A phenylalanine set in a glycine-rich loop was the most distinctive residue of this site on a bacterial Gfo/Idh/MocA family protein. Other loops and several charged helical stretches made up the rest of the surface facing the binder, an antibody Fv.

Target sequence: MEKIKVGIIGTGFIGPTHIEAIRRLGFVEVYALAGSSQDLAEEKAAKLGIQNAYGDYREMLKNKEIQVVHNCTPNHLHFEINRDIILAGKLPLMKD

Starting Fv: VH: EVQLQQSGAELVKPGASVKLSCTASGFLLEDSIMHWVKQRPEQGLEWIGRIIGDDGLYKYDPKFQGKATITADTSSNSAYLQLSSLTSEDTAVYYCSRSDDNDAIDYWGQGTLVTVSA VL: DIQMTQSPSSLSASLGGKVTITCKASQDVSYHVAWYQHKPGKGPRLLIHYGSYSQPGIPSRFSGSGSGRDYSFSISNLEPEDIATYYCLQNYRSSTFGGGTKLEIK

Folding the sequences together gives this model.
């Protein structure tokens, strides 16, 4: 079964429990993480077992392996970021 | 409404330590990145370091390694800055501030003056 | 690690005028630059983040631009309340303030 590669924008309180829940779906790979800084993204990605880390979500959006992007950013950033996700040919999902 | 309330001014002697507090209201400290910033008299702003909630993800500017210790207590919704082995170079206003992990530092406390004097 | 070279260190300008302040990073910071206004006795105020995005409630006469290593901040239609010191901050790796620019209005 080929897994859907997901990128996450937002390095905040995305913790091991949340990542485990996504991974238990069986058809999803948490492939990339983008945050407000490279240091933060790298630290969180390493802690969460995520192989790709970006300090700029626009760089993450250039990665053709990523099909779905989970937007976990503050509300005032949602419009611009979701627009950029769509323009990159990817499906945005909002944190519930 | 987001607010950061810092502890009052400190007058301390060289060689001592001091612990400054910063209490958040209007948001949960565990959902935020807390920063500390120093400003010496008539000098610019210097970033000291940050902590992410209380999970131990600390980062310090190398100039403050061994001088500053940043901690947090989610039960009191507070962040702390401890300064050790105080010298006159530590006389400054110290600001606490916050960011979330997807945005710049957006809220600042009022600052705490620390005066190191014999 | 990343240095932010802010220019000029001081400015004097007329009411209604325009000023531009620059910051050059020692390496590419990928738009992770913010601009702050700082007045005596108060905490700094965030004006612009991620290179060019205004914070809610900030007048449109404050603007930011730039990419890579080179960032600019401008104030148009200067008002007396704009007397302050302005700082850039990079937050790509750790955080580093520029040296600041003291703005006077004559």
């Amino acid at each position: 079964m080929e897994k859907i590669k997901v990128g996450i924008i937002g390095t905040g309180f995305i913790g091991p429990t949340h990542i485990e829940a996504i991974r238990r779906l069986g058809f999803v790979e948490v492939y990339a993480l983008a945050g407000s800084s490279q240091d933060l993204a790298e630290e969180k990605a390493a802690k969460l077992g995520i192989q790709n880390a970006y300090g700029d979500y626009r760089e993450m959006l250039k990665n053709k392996e990523i099909q779905v992007v989970h937007n976990c950013t503050p509300n005032h950033l949602h419009f611009e970021i979701n627009r950029d996700i769509i323009l990159a040919g990817k499906l945005p999902l909002m944190k519930d | 409404e987001v607010q950061l309330q810092q502890s009052g001014a400190e007058l301390v002697k060289p060689g001592a330590s001091v612990k400054l507090s910063c209490t958040a209201s209007g948001f949960l400290l565990e959902d935020s990145i807390m920063h500390w910033v120093k400003q010496r008299p008539e000098q610019g702003l210097e970033w000291i370091g940050r902590i992410i909630g209380d999970d131990g993800l600390y980062k310090y500017d190398p100039k403050f390694q061994g001088k500053a210790t940043i901690t947090a207590d989610t039960s009191s919704n507070s962040a702390y800055l401890q300064l050790s082995s105080l010298t006159s170079e530590d006389t400054a206003v110290y600001y606490c501030s916050r960011s979330d992990d997807n945005d710049a530092i957006d809220y600042w406390g009022q600052g705490t003056l620390v005066t190191v004097s014999a | 690690d990343i240095q932010m070279t802010q220019s000029p260190s001081s400015l004097s300008a007329s009411l209604g005028g325009k000023v531009t302040i620059t910051c050059k990073a020692s390496q590419d910071v990928s738009y992770h630059v913010a601009w702050y206004q700082h007045k005596p006795g108060k905490g700094p105020r965030l004006l612009i983040h991620y290179g060019s995005y205004s914070q809610p409630g900030i007048p449109s006469r404050f603007s930011g631009s730039g990419s890579g290593r080179d960032y600019s901040f401008s104030i148009s239609n200067l008002e007396p309340e704009d007397i302050a010191t302005y700082y850039c901050l990079q937050n790509y790796r750790s955080s580093t303030f520029g040296g600041g620019t003291k703005l006077e209005i004559k």

All structures and binding outcomes here were predicted in silico, not measured. H: and L: mark the antibody's heavy and light chains, each numbered sequentially, and residues without a prefix belong to the target.

In the starting model, H:Asp31 lay against that phenylalanine, Phe13, while CDR-H3 reached the neighbouring loop residues and Ser36. CDR-H2 and CDR-L3 met the helix bearing Gln38 to Lys44, and the other light-chain loops faced Gly55, Asp56 and Arg58.

## Round 1: Two aspartates and a tyrosine

Mutating H:Asp31 to Thr, H:Asp103 to Asn and L:Tyr53 to Phe left predicted binding about the same, and the starting Fv remained the working design. The threonine lost the packing against Phe13. H:Asn103 exchanged a hydrogen bond to His76 for one from its backbone to Ser36, and L:Phe53, lacking a hydroxyl, no longer bonded to Arg58. Either the old contacts mattered little or the new one compensated.

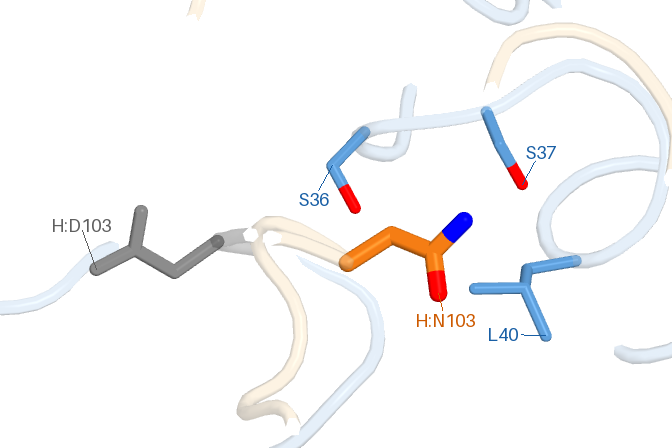
H:Asp103 to Asn near Ser36, Ser37 and Leu40, with the old binder laid onto the new pose, the old side chain gray, the new one orange and target residues blue. The close-ups each come from a single predicted structure, whose polar contacts are dashed; a bond that most other predictions lack is treated as absent in the text.

## Round 2: Glycines in the light chain

H:Glu30 to Ile, L:Ser30 to Gly and L:Tyr92 to Gly brought a large predicted loss and were discarded. L:Tyr92 had rested against Gln38 and hydrogen-bonded to it, including backbone to backbone. L:Ser30 had bonded to Asp56, whereas H:Glu30 had no steady partner. The variant could not be placed reliably, but glycine plausibly removed useful side-chain contacts and loosened the loops.

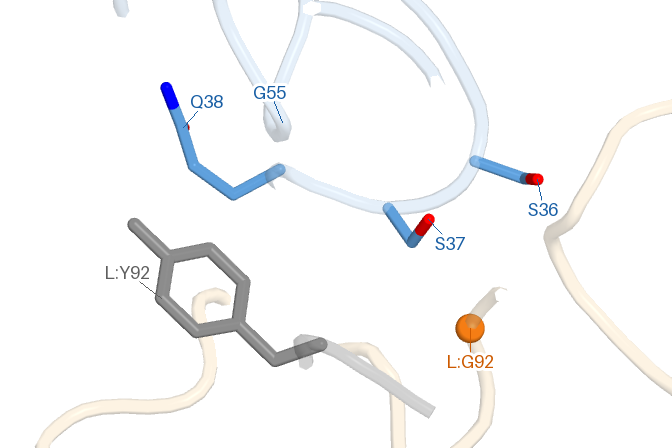
L:Tyr92 to Gly beside Gln38 and Gly55, with the variant laid onto the earlier design's pose.

## Round 3: Neighbours in CDR-L3

The variant with H:Leu57 to Asn, L:Asn91 to Asp and L:Tyr92 to Val was a far poorer predicted binder and was dropped. Its binding geometry was uncertain. H:Leu57 and L:Asn91 had only grazed the target, so suspicion fell again on losing the ring beside Gln38, which a short, branched valine could hardly replace. The other mutations may also have contributed.

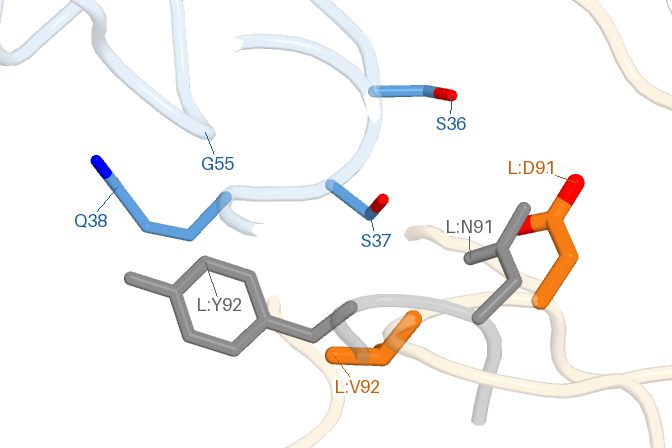
L:Tyr92 to Val and L:Asn91 to Asp near Ser36, Ser37, Gln38 and Gly55.

## Round 4: Around Ser36

With H:Asp101 to Phe, L:His32 to Lys and L:Tyr92 to Trp, the modelled interface improved, and all three entered the working design. H:Phe101 gave up the aspartate's hydrogen bonds to Thr11 and Gly12 but still packed there and kept its backbone bonding to Ser36. L:Lys32 preserved the histidine's bonds to the backbones of Ser36 and Gly55, while its packing shifted to Asp56, a suitable neighbour for a positive charge.

L:Trp92 retained the packing and backbone pairing with Gln38, lost the tyrosine's additional hydrogen bond there, and extended its larger ring to Gly55. Elsewhere, L:Arg93 lost its salt bridge to Asp39. Aromatic surface and charge matching may have outweighed the lost polar contacts, though no single mutation could be credited.

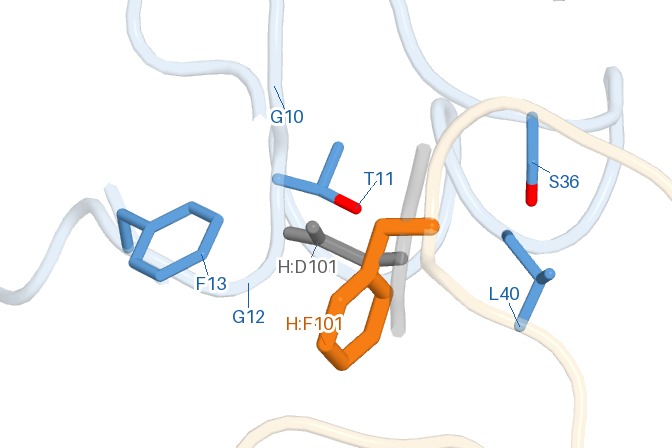
H:Asp101 to Phe beside Thr11, Gly12, Phe13 and Ser36.

## Round 5: Arginine, leucine and glutamate

H:Lys59 to Arg, H:Phe101 to Leu and L:Arg93 to Glu underperformed severely in silico and were not kept. No dependable pose emerged. H:Lys59 had formed a salt bridge with Asp39, and L:Arg93 with Glu42. The first mutation conserved charge, but glutamate at L:93 would have faced an acidic helix, making repulsion a likely cause. Leucine may also have fitted Thr11 and Gly12 less well than the ring.

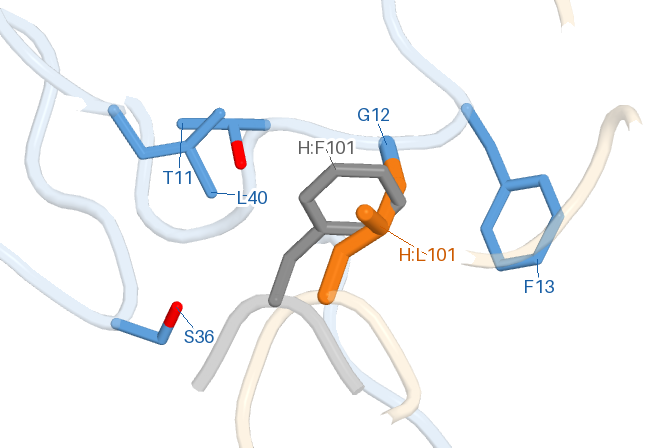
H:Phe101 to Leu near Thr11, Gly12, Phe13 and Ser36.

## Round 6: Nonpolar replacements

A large predicted loss followed H:Ile33 to Leu, L:Tyr53 to Phe and L:Arg93 to Ala, so the working design stood. H:Ile33 had contacted Leu40, and L:Tyr53 by now only brushed Arg58. With no trustworthy structure for the variant, the likeliest explanation was the least conservative change: alanine could supply neither the arginine's packing against Gln38 nor its salt bridge to Glu42.

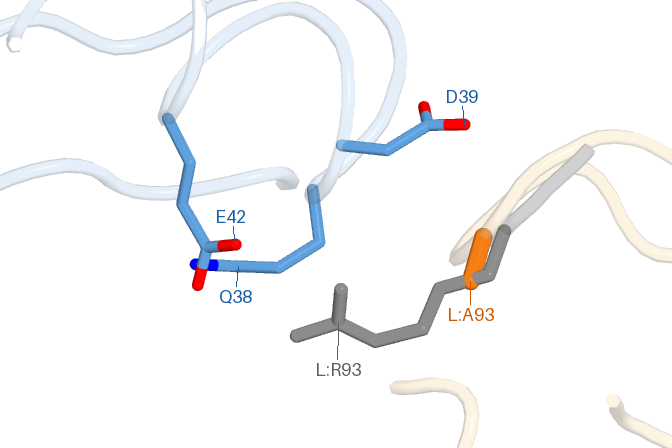
L:Arg93 to Ala beside Gln38, Asp39 and Glu42.

## Round 7: Redistributing acidic groups

The modelled interface deteriorated sharply with H:Asp54 to Thr, H:Asp100 to Phe and L:Arg93 to Glu, and the set was rejected. Its new contacts could not be established. The mutations removed the charges that had paired H:Asp54 with Lys44 and L:Arg93 with Glu42, and added bulk where H:Asp100 had skimmed Ser36, Pro74 and His76. The charge reversal, shared with round 5, was again a suspect.

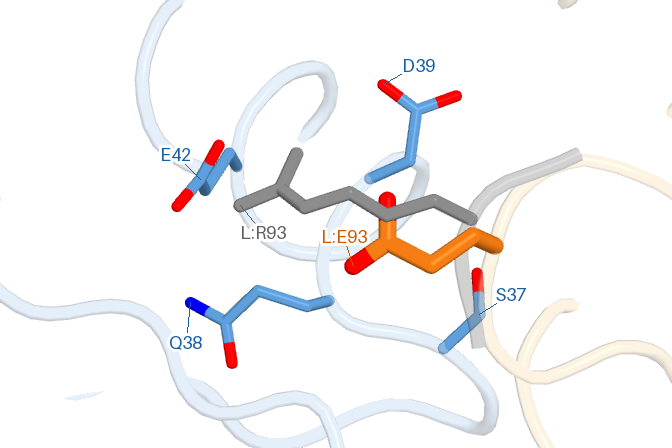
L:Arg93 to Glu near Ser37, Gln38, Asp39 and Glu42.

## Round 8: A tyrosine in CDR-H3

H:Ile33 to Leu, H:Asp103 to Tyr and L:Ser30 to Ala made no clear difference in silico and were not carried forward. Leucine met Leu40 as isoleucine had, the tyrosine found packing against His76, and L:Lys32 settled against Ser36. The alanine forfeited the hydrogen bond to Asp56. Since H:Leu33 was tolerated here and L:Phe53 in round 1, the result of round 6 pointed more firmly to the loss of L:Arg93.

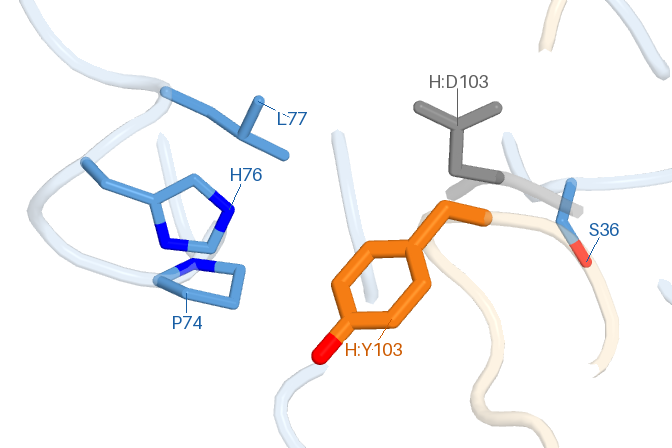
H:Asp103 to Tyr near Ser36, Pro74, His76 and Leu77.

## Round 9: CDR-L1 and CDR-L3

Combining L:Lys32 to Leu, L:Asn91 to His and L:Arg93 to Tyr gave a much poorer predicted binder, which was set aside. Its placement remained unresolved. A leucine side chain could not donate the lysine's hydrogen bonds to Ser36 and Gly55, tyrosine could not form a salt bridge with Glu42, and histidine may have crowded Ser36 and Ser37.

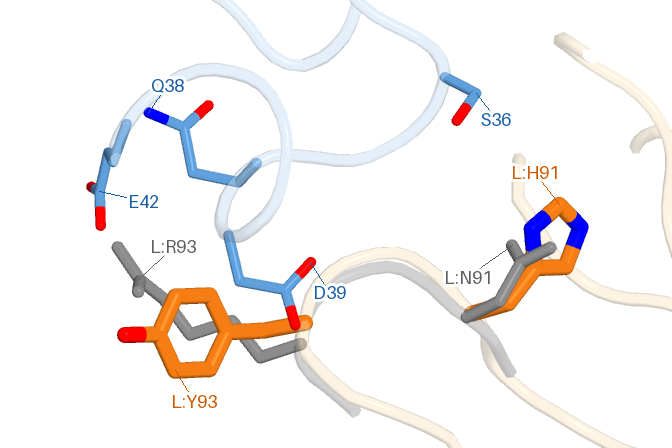
L:Arg93 to Tyr and L:Asn91 to His near Ser36, Gln38, Asp39 and Glu42.

## Round 10: Both CDR3 loops

H:Asp100 to Leu, H:Phe101 to Met and L:Ser94 to His produced a predicted loss, leaving the working design unchanged. The variant had no reliable pose to explain it. Flexible methionine may have replaced the ring poorly at Thr11 and Gly12, or histidine may have disturbed the backbone hydrogen bond from L:94 to Asp39.

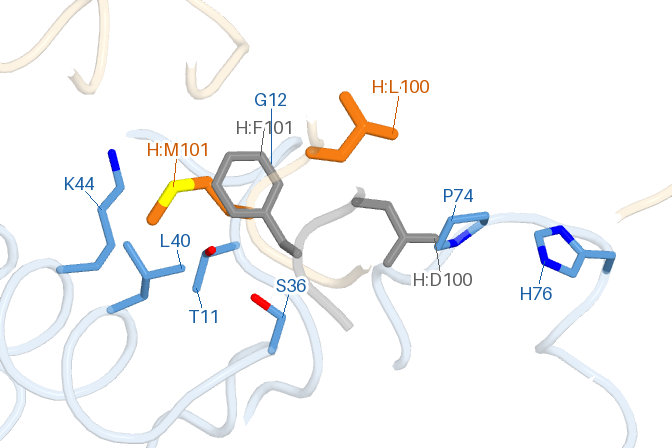
H:Phe101 to Met and H:Asp100 to Leu near Thr11, Gly12, Ser36, Pro74 and His76.

## Round 11: Leucine, arginine and valine

The design bearing H:Ile52 to Leu, L:Tyr53 to Arg and L:Ser95 to Val outperformed the working design in silico and replaced it. Where the tyrosine had hardly reached Arg58, L:Arg53 formed a salt bridge with Glu80, although it also lay near Arg58's like charge. H:Leu52 kept the packing against Leu40, and L:95 had no steady target contact before or after. The new ion pair was the most visible explanation, but it was not tested alone.

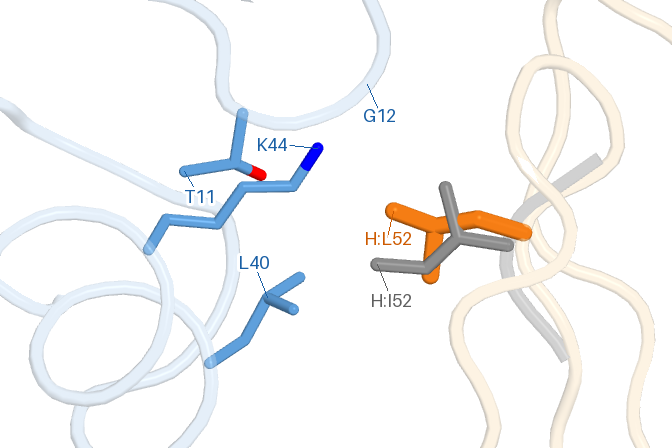
H:Ile52 to Leu near Leu40 and Lys44, with the old binder laid onto the new pose.

## Round 12: A ring and a carboxylate

After H:Asn102 to Phe and L:Ser52 to Asp, the modelled interface deteriorated, and neither was retained. The phenylalanine packed against Tyr57 and Leu77, which the asparagine had only brushed, while L:52 stayed out of steady contact. L:Ser30 gained a hydrogen bond to Asp56, but H:Asp31 came away from Phe13. These contacts did not clearly explain the result.

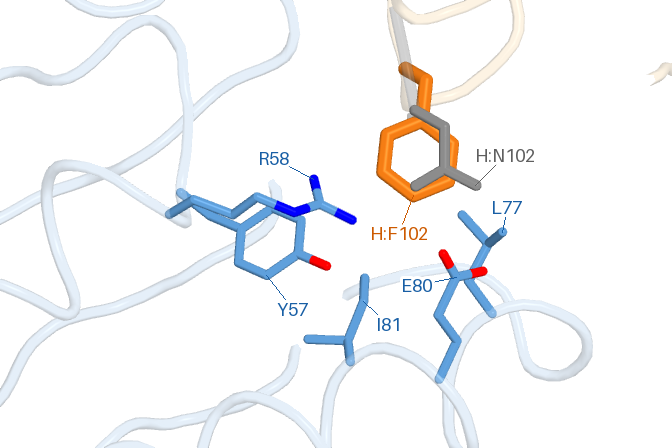
H:Asn102 to Phe among Tyr57, Arg58, Leu77, Glu80 and Ile81.

## Round 13: Smaller side chains

H:Asp103 to Gly, L:Asn91 to Ser and L:Ser94 to Gly yielded a predicted gain and joined the working design. H:103 and L:91 still touched the Ser36 region only lightly, and L:Gly94 kept the backbone bond to Asp39, which required no side chain. The unchanged contacts offered no explanation, though smaller residues may have let the loops settle more easily.

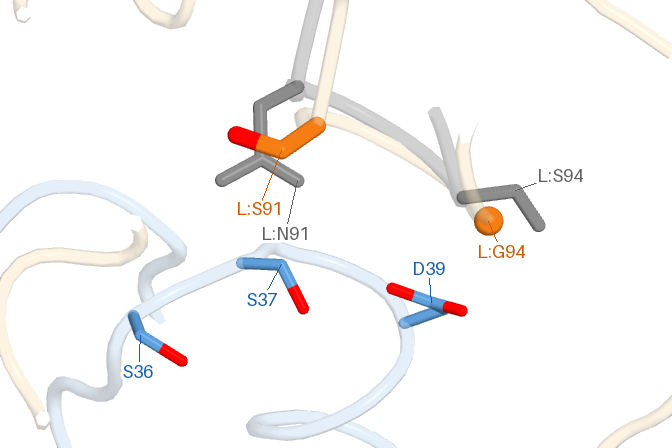
L:Asn91 to Ser and L:Ser94 to Gly near Ser36, Ser37 and Asp39.

## Round 14: Neighbours in CDR-H1

Changing H:Ser32 to His and H:Ile33 to Val made a better predicted binder, which became the working design. H:32 still had no steady partner, and the valine, like the isoleucine by this stage, just grazed Ser36 and Leu40. However, H:Leu57 gained packing against Leu40 and Lys47, suggesting an indirect effect on how CDR-H2 sat against the helix.

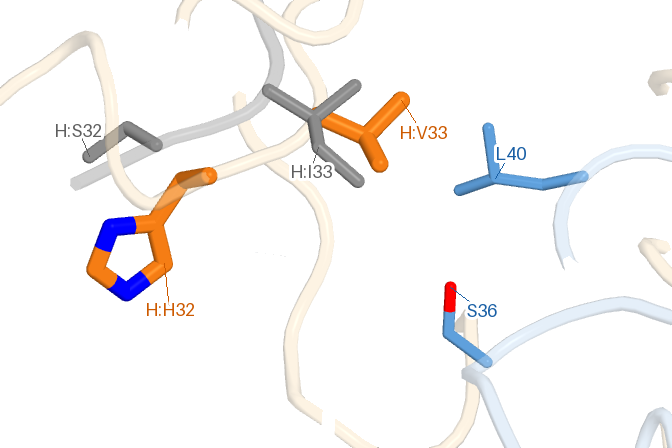
H:Ile33 to Val and H:Ser32 to His near Ser36 and Leu40.

## Round 15: Hydrophobic heavy-chain residues

Predicted binding held roughly level with H:Asp54 to Ile, H:Tyr58 to Ile and H:Asn102 to Phe, so they were not adopted. Neither isoleucine made substantial contact. H:Phe102 traded the hydrogen bond that the asparagine now made to Arg58 for packing against Leu77, and the backbone of H:Asp55 gained a bond to Lys47. As in round 12, a set containing this ring brought no net benefit.

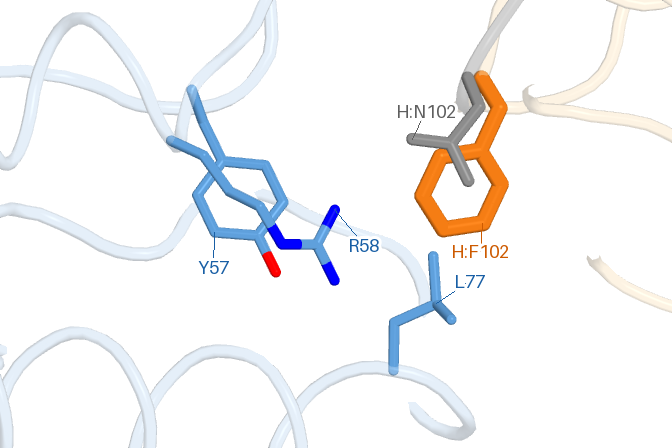
H:Asn102 to Phe beside Tyr57, Arg58 and Leu77.

## What the target favored

The design from round 14 was the best overall, a far better predicted binder than the starting Fv, with a confidently modelled interface.

Final Fv: VH: EVQLQQSGAELVKPGASVKLSCTASGFLLEDHVMHWVKQRPEQGLEWIGRILGDDGLYKYDPKFQGKATITADTSSNSAYLQLSSLTSEDTAVYYCSRSDFNGAIDYWGQGTLVTVSA VL: DIQMTQSPSSLSASLGGKVTITCKASQDVSYKVAWYQHKPGKGPRLLIHYGSRSQPGIPSRFSGSGSGRDYSFSISNLEPEDIATYYCLQSWRGVTFGGGTKLEIK

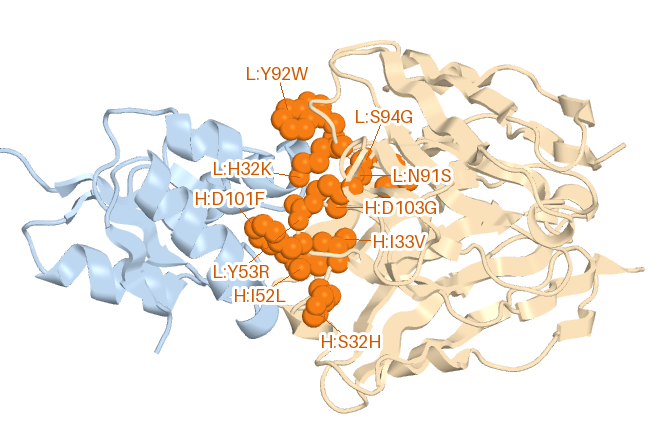
The final complex, with the target pale blue, the binder pale orange and side chains that differ from the start shown as orange spheres.

Because mutations always came in groups, preferences at single positions remained inferences. The predictions favored positive side chains opposite the target's acids: L:Arg93 at Glu42, H:Arg50 at Asp39 and Glu43, H:Lys59 at Asp39, and L:Arg53 at Glu80. L:Lys32 lay beside Asp56 while donating hydrogen bonds to the target backbone, and polar L:Tyr50 and H:Asn102 bonded to Asp56 and Arg58, respectively.

They also favored a large aromatic at L:92 against Gln38 and Gly55, and phenylalanine at H:101, which ended up against Thr73 and Leu77. Leucines at H:52 and H:57 covered Leu40, while small residues suited H:103, L:91 and L:94.

The changes to avoid were replacing L:Arg93 and removing the ring at L:92, since every variant that did either suffered a large predicted loss. Extra aromatic packing from H:102 or H:103 came with no predicted gain.